A binder for this site on primosomal replication protein N has to satisfy several kinds of chemistry at once. The target's strands and loops place charged side chains and polar backbone groups among proline, phenylalanine and histidine rings, so covering the nonpolar surface risks burying polar groups without a partner. All structures and binding effects described here are predictions from modelled interfaces, and none is measured.

Target sequence: MDRNQLLLDAEVLDVGDVRSTPGGIATVALRLRHVSEQVEAGGARTAEVTIDASAFGAVAPKLGALGKGQRIAVKGFLTKRSARSDIPVLHINEFKIIETR

Starting design, a 77-residue minibinder: SFPDSEGEPKEVFKVPNVSEGTDAVVAQYSETDFVVYVQVNGKYILPEQPVEASSLEEAIEEVKNNPEDFVPDEYLQ

In silico complex, binder last:
């Protein structure tokens, strides 16, 4: 069993409308921005990434209620955006709101 | 009502058996917003696949003619 789990603290840049799949599953898309300081090879480095995110199921309406600028801690997995695109999308399984620093 | 306030698709069309045991479901959310969902043995799999099209009919034809662009490789025949 290959592992694929991402933990990320991020700011919501954009959140789409919650909608329903034909099977009745709630879904939402978001755009997240992460900035942190990391240690790599003994040196300090800034890590900055913007990533597309998606959620399906009960978590989707909760994410859809977020606003731009809110900070969240997410847990999920990465997969490609589509059969035609290798752009990674973070599929969010769960999240919590982080207080603004 | 004329916008669906619940976020449900406005139109849905199932393209059966795009590969063995696999159906494609084309959903239209607006005049310009089309998405493909894949069902394997009756269960939806994720993620959804966007489709570039100007009509539902065009989106359906795109899926029929190019199933490899929408169905994950492990389910293609």
């Amino acid at each position: 069993m290959d592992r694929n789990q991402l933990l990320l603290d991020a700011e919501v840049l954009d959140v789409g409308d919650v909608r329903s799949t034909p099977g009745g599953i709630a879904t939402v898309a978001l755009r997240l921005r992460h900035v942190s300081e990391q240690v790599e090879a003994g040196g300090a480095r800034t890590a900055e990434v913007t990533i597309d995110a998606s959620a399906f199921g009960a978590v989707a309406p909760k994410l859809g209620a977020l606003g731009k600028g809110q900070r969240i801690a997410v847990k999920g997995f990465l997969t490609k955006r589509s059969a035609r695109s290798d752009i990674p999308v973070l599929h969010i399984n769960e999240f919590k709101i982080i207080e603004t620093r | 009502s004329f916008p669906d306030s619940e976020g449900e698709p406005k139109e849905v069309f199932k393209v059966p058996n795009v590969s063995e045991g696999t159906d494609a479901v084309v959903a239209q959310y607006s005049e310009t917003d089309f998405v493909v969902y894949v069902q394997v043995n009756g269960k939806y799999i994720l993620p959804e696949q966007p489709v570039e099209a100007s009509s539902l009919e065009e989106a359906i034809e795109e899926v029929k003619n190019n199933p490899e662009d929408f169905v994950p490789d492990e389910y293609l025949q």

Each candidate is compared with its parent, the best design up to that point. The first carries E11V, in the binder's first strand. The starting design cannot be placed reliably on the target, so neither Glu11 nor any of its other residues has assignable contacts. The predicted consequence of E11V is preserved binding, and the swap is not kept. Val11 rests against target Pro22, a nonpolar contact that brings no evident advantage here.

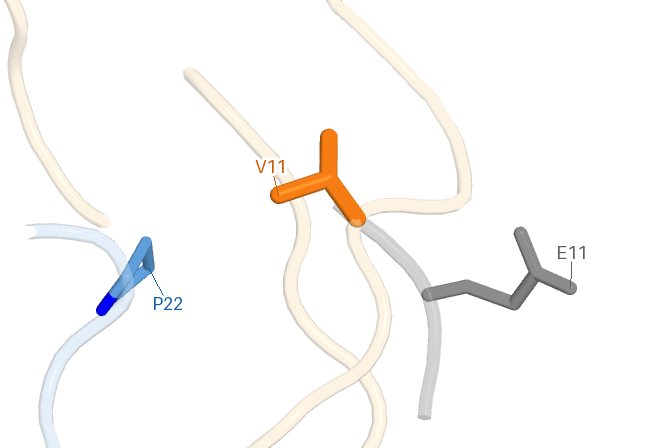
E11V beside target Pro22, with the old side chain in gray, the new one in orange and the target in blue. Throughout, dashed lines are the polar contacts of just the one model drawn; the discussion ignores those that don't recur across predictions.

L46N replaces a binder loop leucine, whose partners are undefined, with a small amide. With the parent as the baseline, it lowers predicted affinity. The complex remains unresolved, so contacts cannot explain the decline, although the loss of nonpolar surface may contribute.

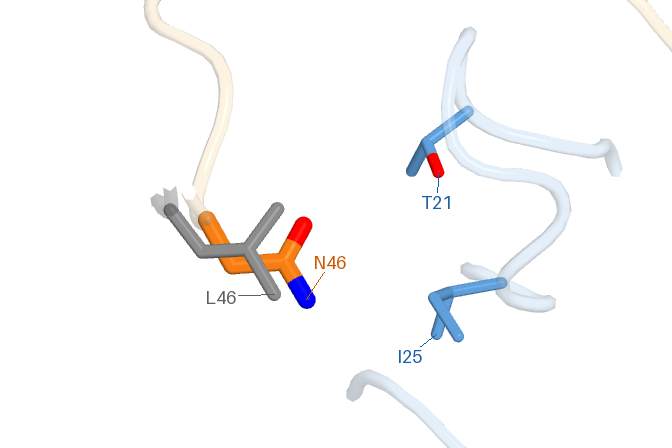
L46N with target Thr21 and Ile25, the old binder overlaid on the new pose.

E20K reverses the charge of another binder loop residue with no assigned partner. The modelled hold on the target is neither tighter nor looser, and the parent stays. Lys20 makes no persistent target contact, which may be why its charge matters little.

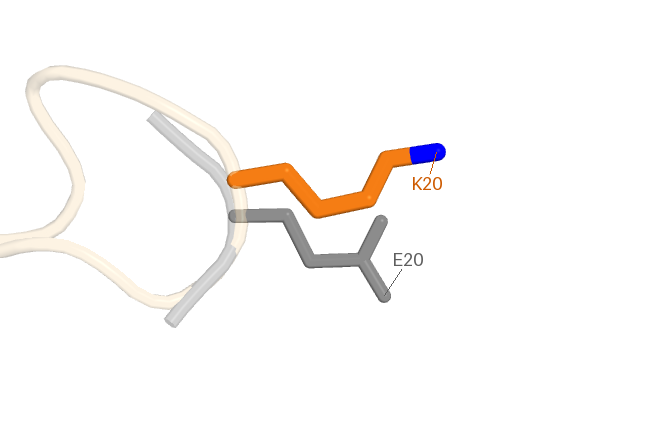
E20K, the old binder overlaid on the new pose, with no target residue near enough to draw.

Y29Q exchanges an aromatic ring in the binder's second strand, also without assigned contacts, for a flexible amide. The computed effect is unfavorable for binding. No reliable placement emerges, which leaves the structural cause open.

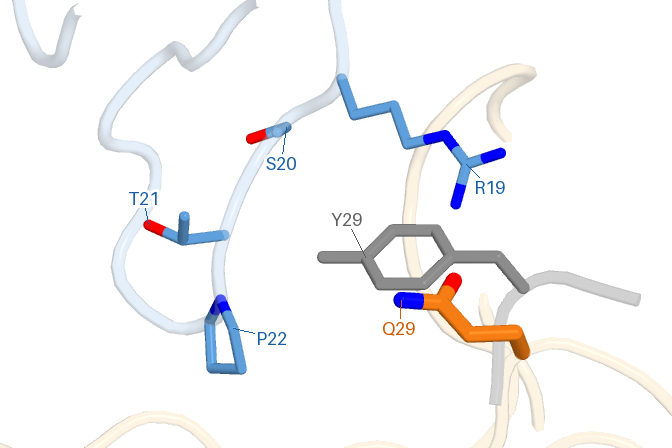
Y29Q with target Arg19, Ser20, Thr21 and Pro22.

Y29D/L46V puts a short acid at the same strand position and shortens the loop leucine, again in the unplaced starting design. The predicted consequence is weakened binding. This candidate has no dependable binding geometry either, and the loss cannot be divided between its two swaps.

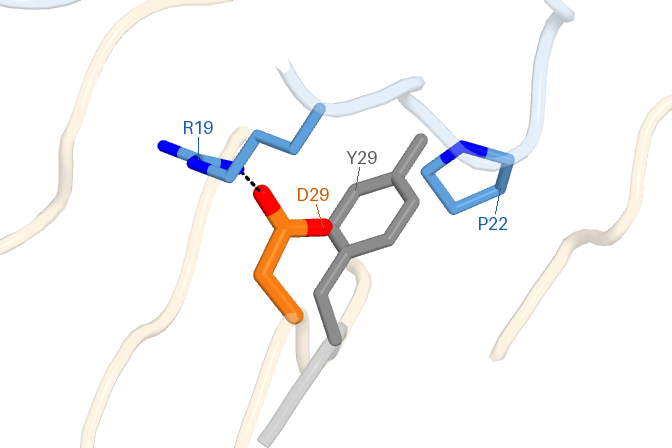
Y29D with target Arg19 and Pro22, the old binder overlaid on the new pose.

Y29E replaces the tyrosine with a longer acid and leaves binder Leu46 intact. Relative to the parent, it lowers expected affinity. The interface is still undefined, but the similar results for glutamine and glutamate suggest that losing tyrosine matters whatever the charge of its replacement.

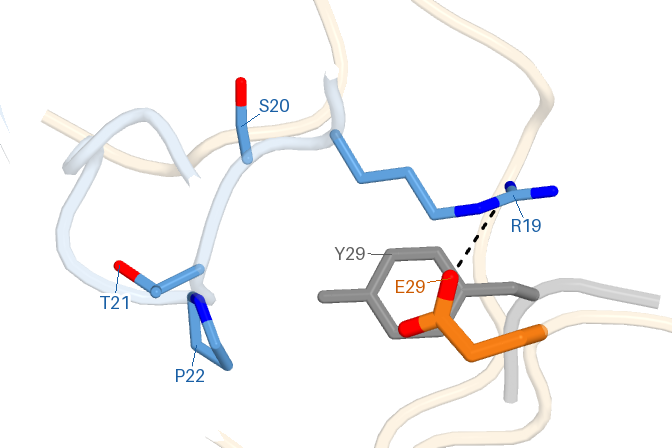
Y29E with target Arg19, Ser20, Thr21 and Pro22.

V35E/P47D introduces two acids, one for a valine in the binder's third strand and one for a loop proline, neither with known contacts. The modelled hold is tighter, and this candidate becomes the parent. The binder now takes a defined position, in which Glu35 forms a salt bridge with target Arg19 and Asp47 grazes target Phe56, Lys80 and His91. Charge pairing could help, as could freeing the loop from proline's backbone constraint, but this comparison alone does not separate them.

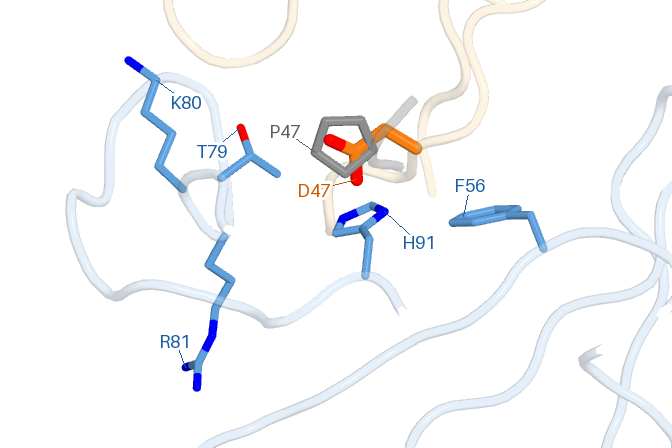
P47D with target Phe56, Thr79, Lys80, Arg81 and His91.

Y29E is next applied to this parent, where binder Tyr29 lies against target Arg19 and hydrogen bonds to the backbone of target Ser20. The computed effect is strongly unfavorable for binding. The binder can no longer be placed reliably. An acid might seem a natural partner for arginine, but it probably cannot replace a ring that supports the arginine side chain while holding a hydroxyl near the neighboring backbone.

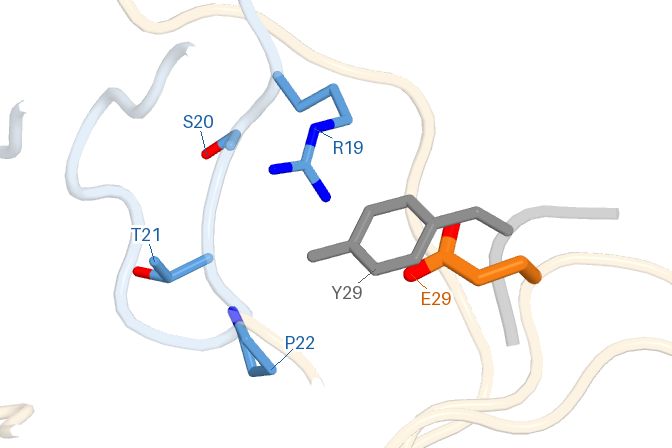
Y29E near the target segment from Arg19 to Pro22.

E68P alters a binder loop glutamate that lies against target Arg84. The predicted consequence is greatly weakened binding. No dependable complex remains. Proline removes both a negative charge near the arginine and a backbone hydrogen bond donor, so either a lost contact or a distorted binder could be responsible.

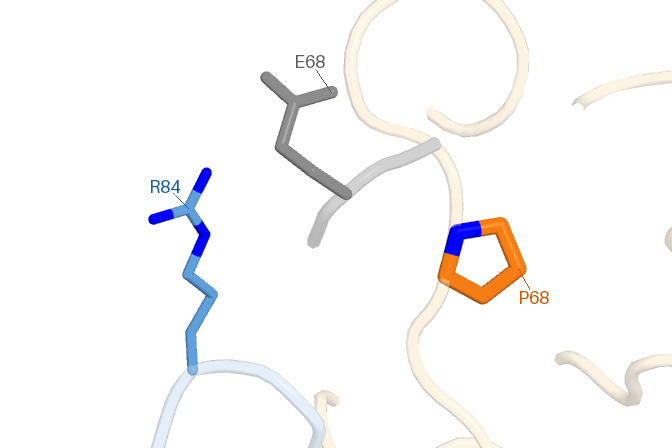
E68P with target Arg84, the variant overlaid on the earlier design's pose.

E35Q neutralizes the binder glutamate that forms a salt bridge with target Arg19. It keeps predicted affinity at about the parent's baseline and is not carried forward. Gln35 still leans on the arginine without pairing charges, which suggests that this salt bridge contributes little.

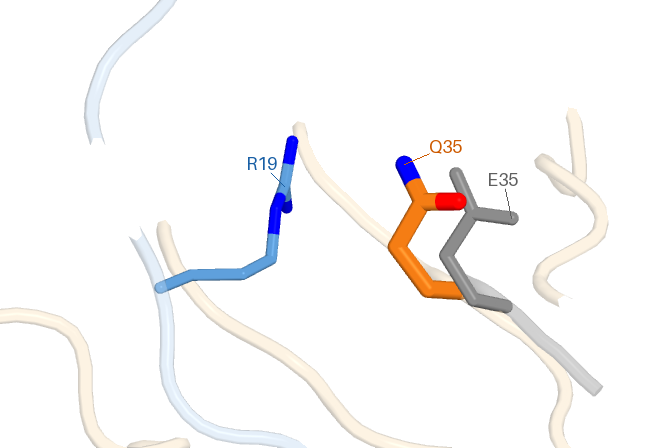
E35Q with target Arg19.

E11V is now made in the V35E/P47D parent, whose Glu11 has no lasting contact with the target. The modelled hold is tighter, and the swap is kept. Val11 has no lasting contact either. Elsewhere, binder Asp47 gains a hydrogen bond to target His91 and binder Pro50 meets target Ser82, while binder Leu46 leaves target Ile25. The benefit appears indirect, perhaps from a change in how the binder sits, and it depends on context, since the same swap is neutral in the starting design.

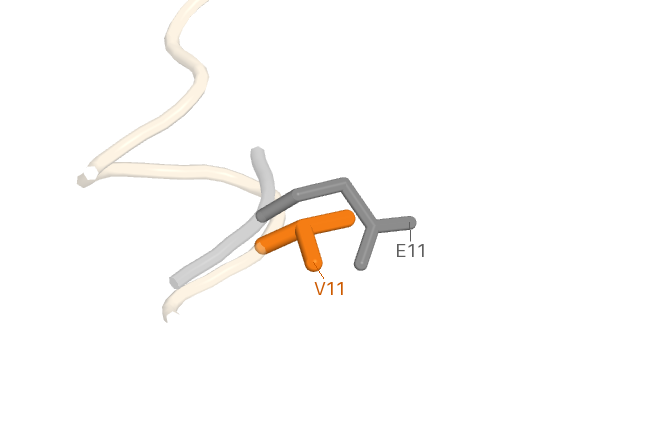
E11V, with no target residue near enough to draw.

Y29F/E48V removes the hydroxyl from binder Tyr29, which contacts target Arg19 and the Ser20 backbone, and replaces binder Glu48, a loop residue lying on target Phe56. The computed effect is strongly unfavorable for binding. The candidate has no trustworthy placement. Phenylalanine cannot make tyrosine's hydrogen bond, but a branched, uncharged valine could also disturb the loop, so neither swap can be singled out.

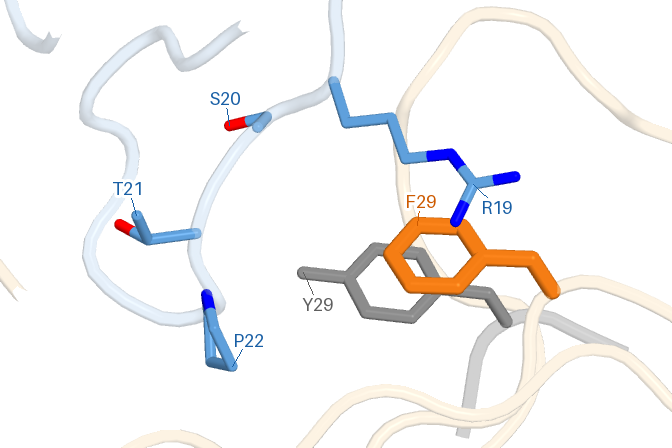
Y29F with target Arg19, Ser20, Thr21 and Pro22.

Q49H changes a binder loop glutamine that sits against target Ser82 and hydrogen bonds to the backbone of target Ala83. The predicted consequence is much weaker binding. His49 retains the Ser82 contact but loses the hydrogen bond, probably because its ring cannot reproduce the reach and orientation of the amide. Binder Pro9 and Val11 also replace Val12, Val25 and Ala27 against target Pro22, and binder Leu46 returns to target Ile25.

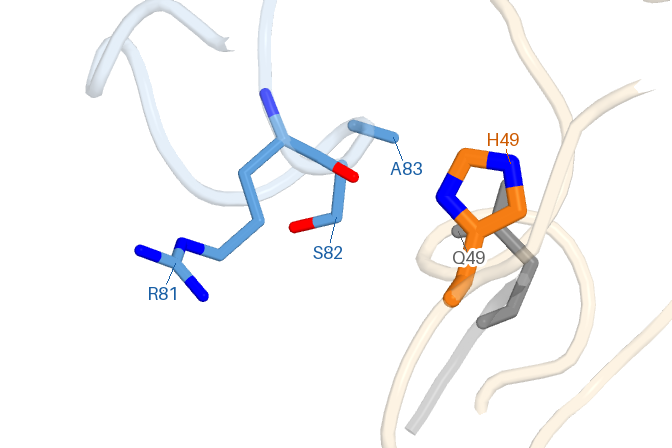
Q49H with target Arg81, Ser82 and Ala83.

V12R substitutes a long cation for a valine in the binder's first strand that touches target Pro22. Against the parent, it sharply lowers expected affinity. The binding geometry becomes uncertain. Arginine is plausibly too large and too polar for this close nonpolar packing, though it might also disturb the binder's own fold.

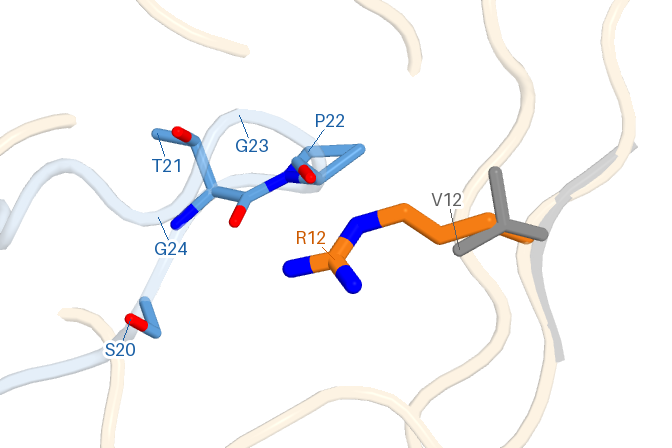
V12R with target Ser20 through Gly24, the variant overlaid on the earlier design's pose.

V25I/Y29F changes two residues in the binder's second strand: Val25, which touches target Pro22, and Tyr29, the partner of target Arg19 and Ser20. The modelled hold is far looser. No reliable interface remains to inspect. Both candidates containing Phe29 fare badly, which points toward the missing hydroxyl, but Y29F is never isolated and the larger isoleucine could cause crowding of its own.

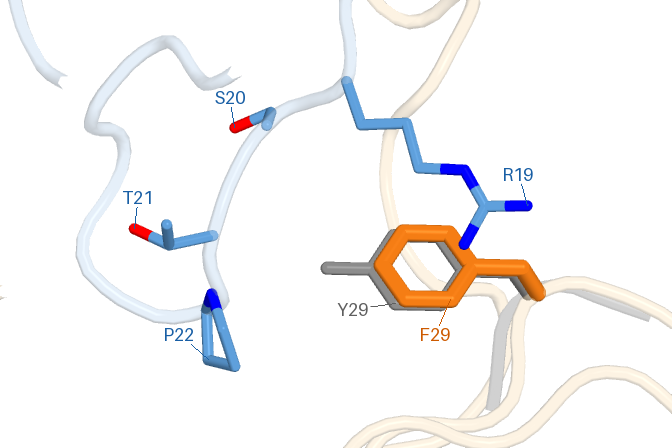
Y29F near the target segment from Arg19 to Pro22.

D47H replaces the binder loop aspartate that hydrogen bonds to target His91. The computed effect is strongly unfavorable for binding. His47 only brushes target Arg81 and Ser82, and the binder shifts: its Pro9 settles on target Ser20, Thr21 and Pro22, while its Val12, Val25 and Ala27 leave Pro22. A compact carboxylate likely anchors this loop at His91 in a way that a bulkier, mostly neutral ring cannot.

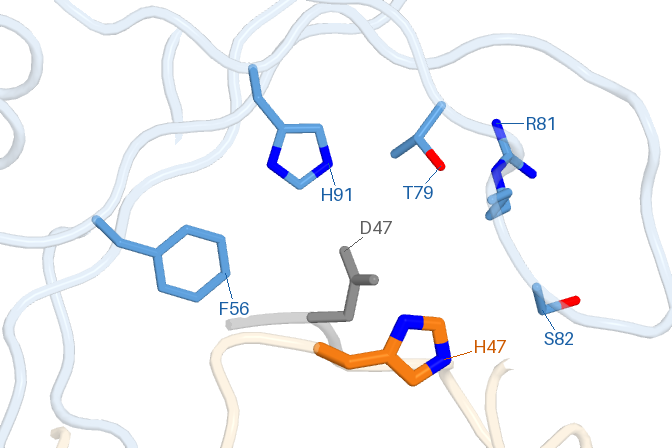
D47H with target Phe56, Thr79, Arg81, Ser82 and His91.

S54K adds a positive charge at a binder loop serine that has no persistent target contact. The predicted consequence is weakened binding. Lys54 also finds no steady partner, while binder Pro9 takes over from Val12, Val25 and Ala27 at target Pro22. These contacts offer no clear explanation for the decline.

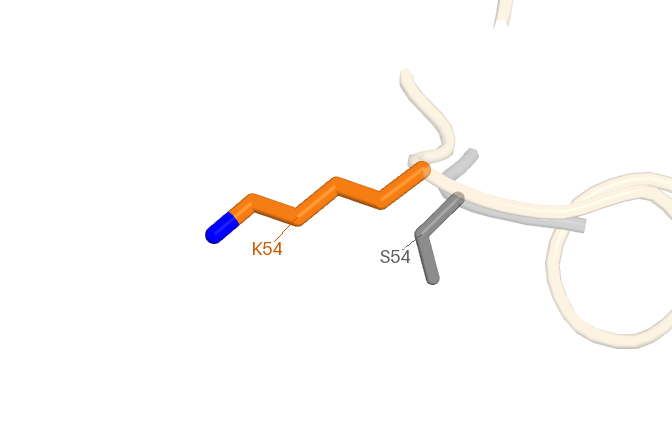
S54K, the old binder overlaid on the new pose, with no target residue near enough to draw.

G7N/E48Q alters two binder loop residues: Gly7, which shares a backbone hydrogen bond with target Ser20, and Glu48, which rests on target Phe56. With the parent as the baseline, the pair lowers predicted affinity. Asn7 preserves the backbone bond, and Gln48 keeps Phe56 while adding a hydrogen bond to target Thr27. However, binder Asp47 loses its bond to target His91. That loss may outweigh the new bond, although it cannot be traced to either swap alone.

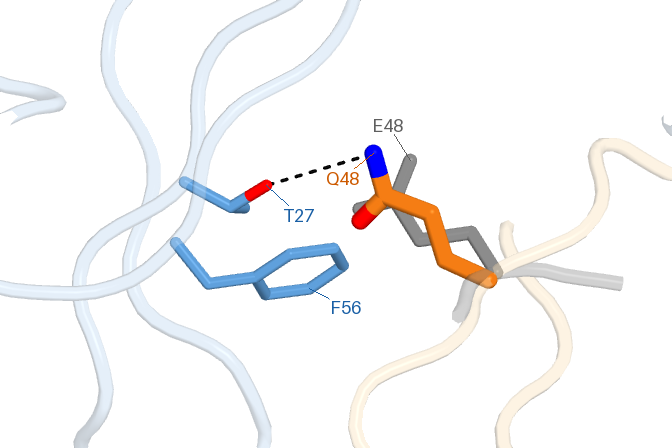
E48Q with target Thr27 and Phe56.

E35V restores the starting valine in the binder's third strand, where the parent's Glu35 now makes only glancing contact with target Arg19. The modelled hold is tighter, and the swap is kept. Val35 is just as marginal a partner for Arg19, but binder Phe2 gains packing against target Asp14, Val15 and Gly16. Valine's preference for strands may help the binder settle into this arrangement. Binder Val12, Val25 and Ala27 leave target Pro22 here too, so losing those contacts is not necessarily harmful.

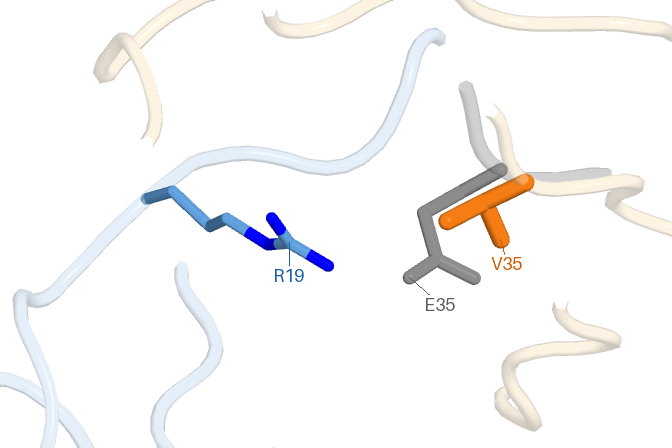
E35V with target Arg19.

This candidate is the best overall, with far better predicted binding than the starting design. Its sequence is: SFPDSEGEPKVVFKVPNVSEGTDAVVAQYSETDFVVYVQVNGKYILDEQPVEASSLEEAIEEVKNNPEDFVPDEYLQ

Its net change is E11V/P47D. Because E11V alone leaves the starting design about level, the comparison identifies P47D as the swap that makes the large difference when Val11 is present.

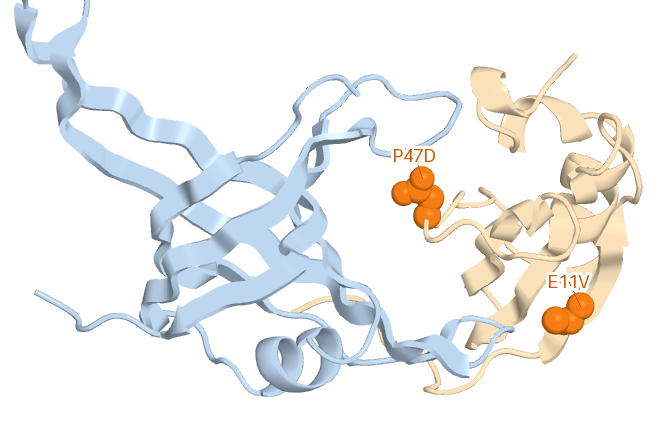
The final complex, with the target in pale blue, the binder in pale orange and the side chains that differ from the start as orange spheres.

The predictions favor a binder that engages two regions of this target. Along target Arg19 to Gly23, they favor tyrosine at binder position 29, with its ring against Arg19 and a hydrogen bond to the Ser20 backbone, which binder Gly7 also engages. Binder Pro9, Val11, Tyr37 and Tyr44 supply nonpolar and aromatic surfaces around target Pro22. Binder Asp33 and Glu48 form salt bridges with Arg19, and valine is preferred to a further acid at position 35. Nearby, binder Phe2 covers target Asp14 to Gly16, Ala29 and Leu30. Several of these contacts are seen only in the model and are not probed by swaps, as is a possible repulsion between binder Asp4 and target Asp17.

In the second region, the predictions favor a short acid at binder position 47 for target His91 and a glutamine at position 49 for the target Ala83 backbone, with binder Leu46 against target Phe56. They disfavor histidine at binder positions 47 and 49, an acid or amide in place of Tyr29, asparagine at 46, arginine at 12, lysine at 54 and proline at 68. Phenylalanine at 29 is also suspect, although the evidence comes only from paired swaps.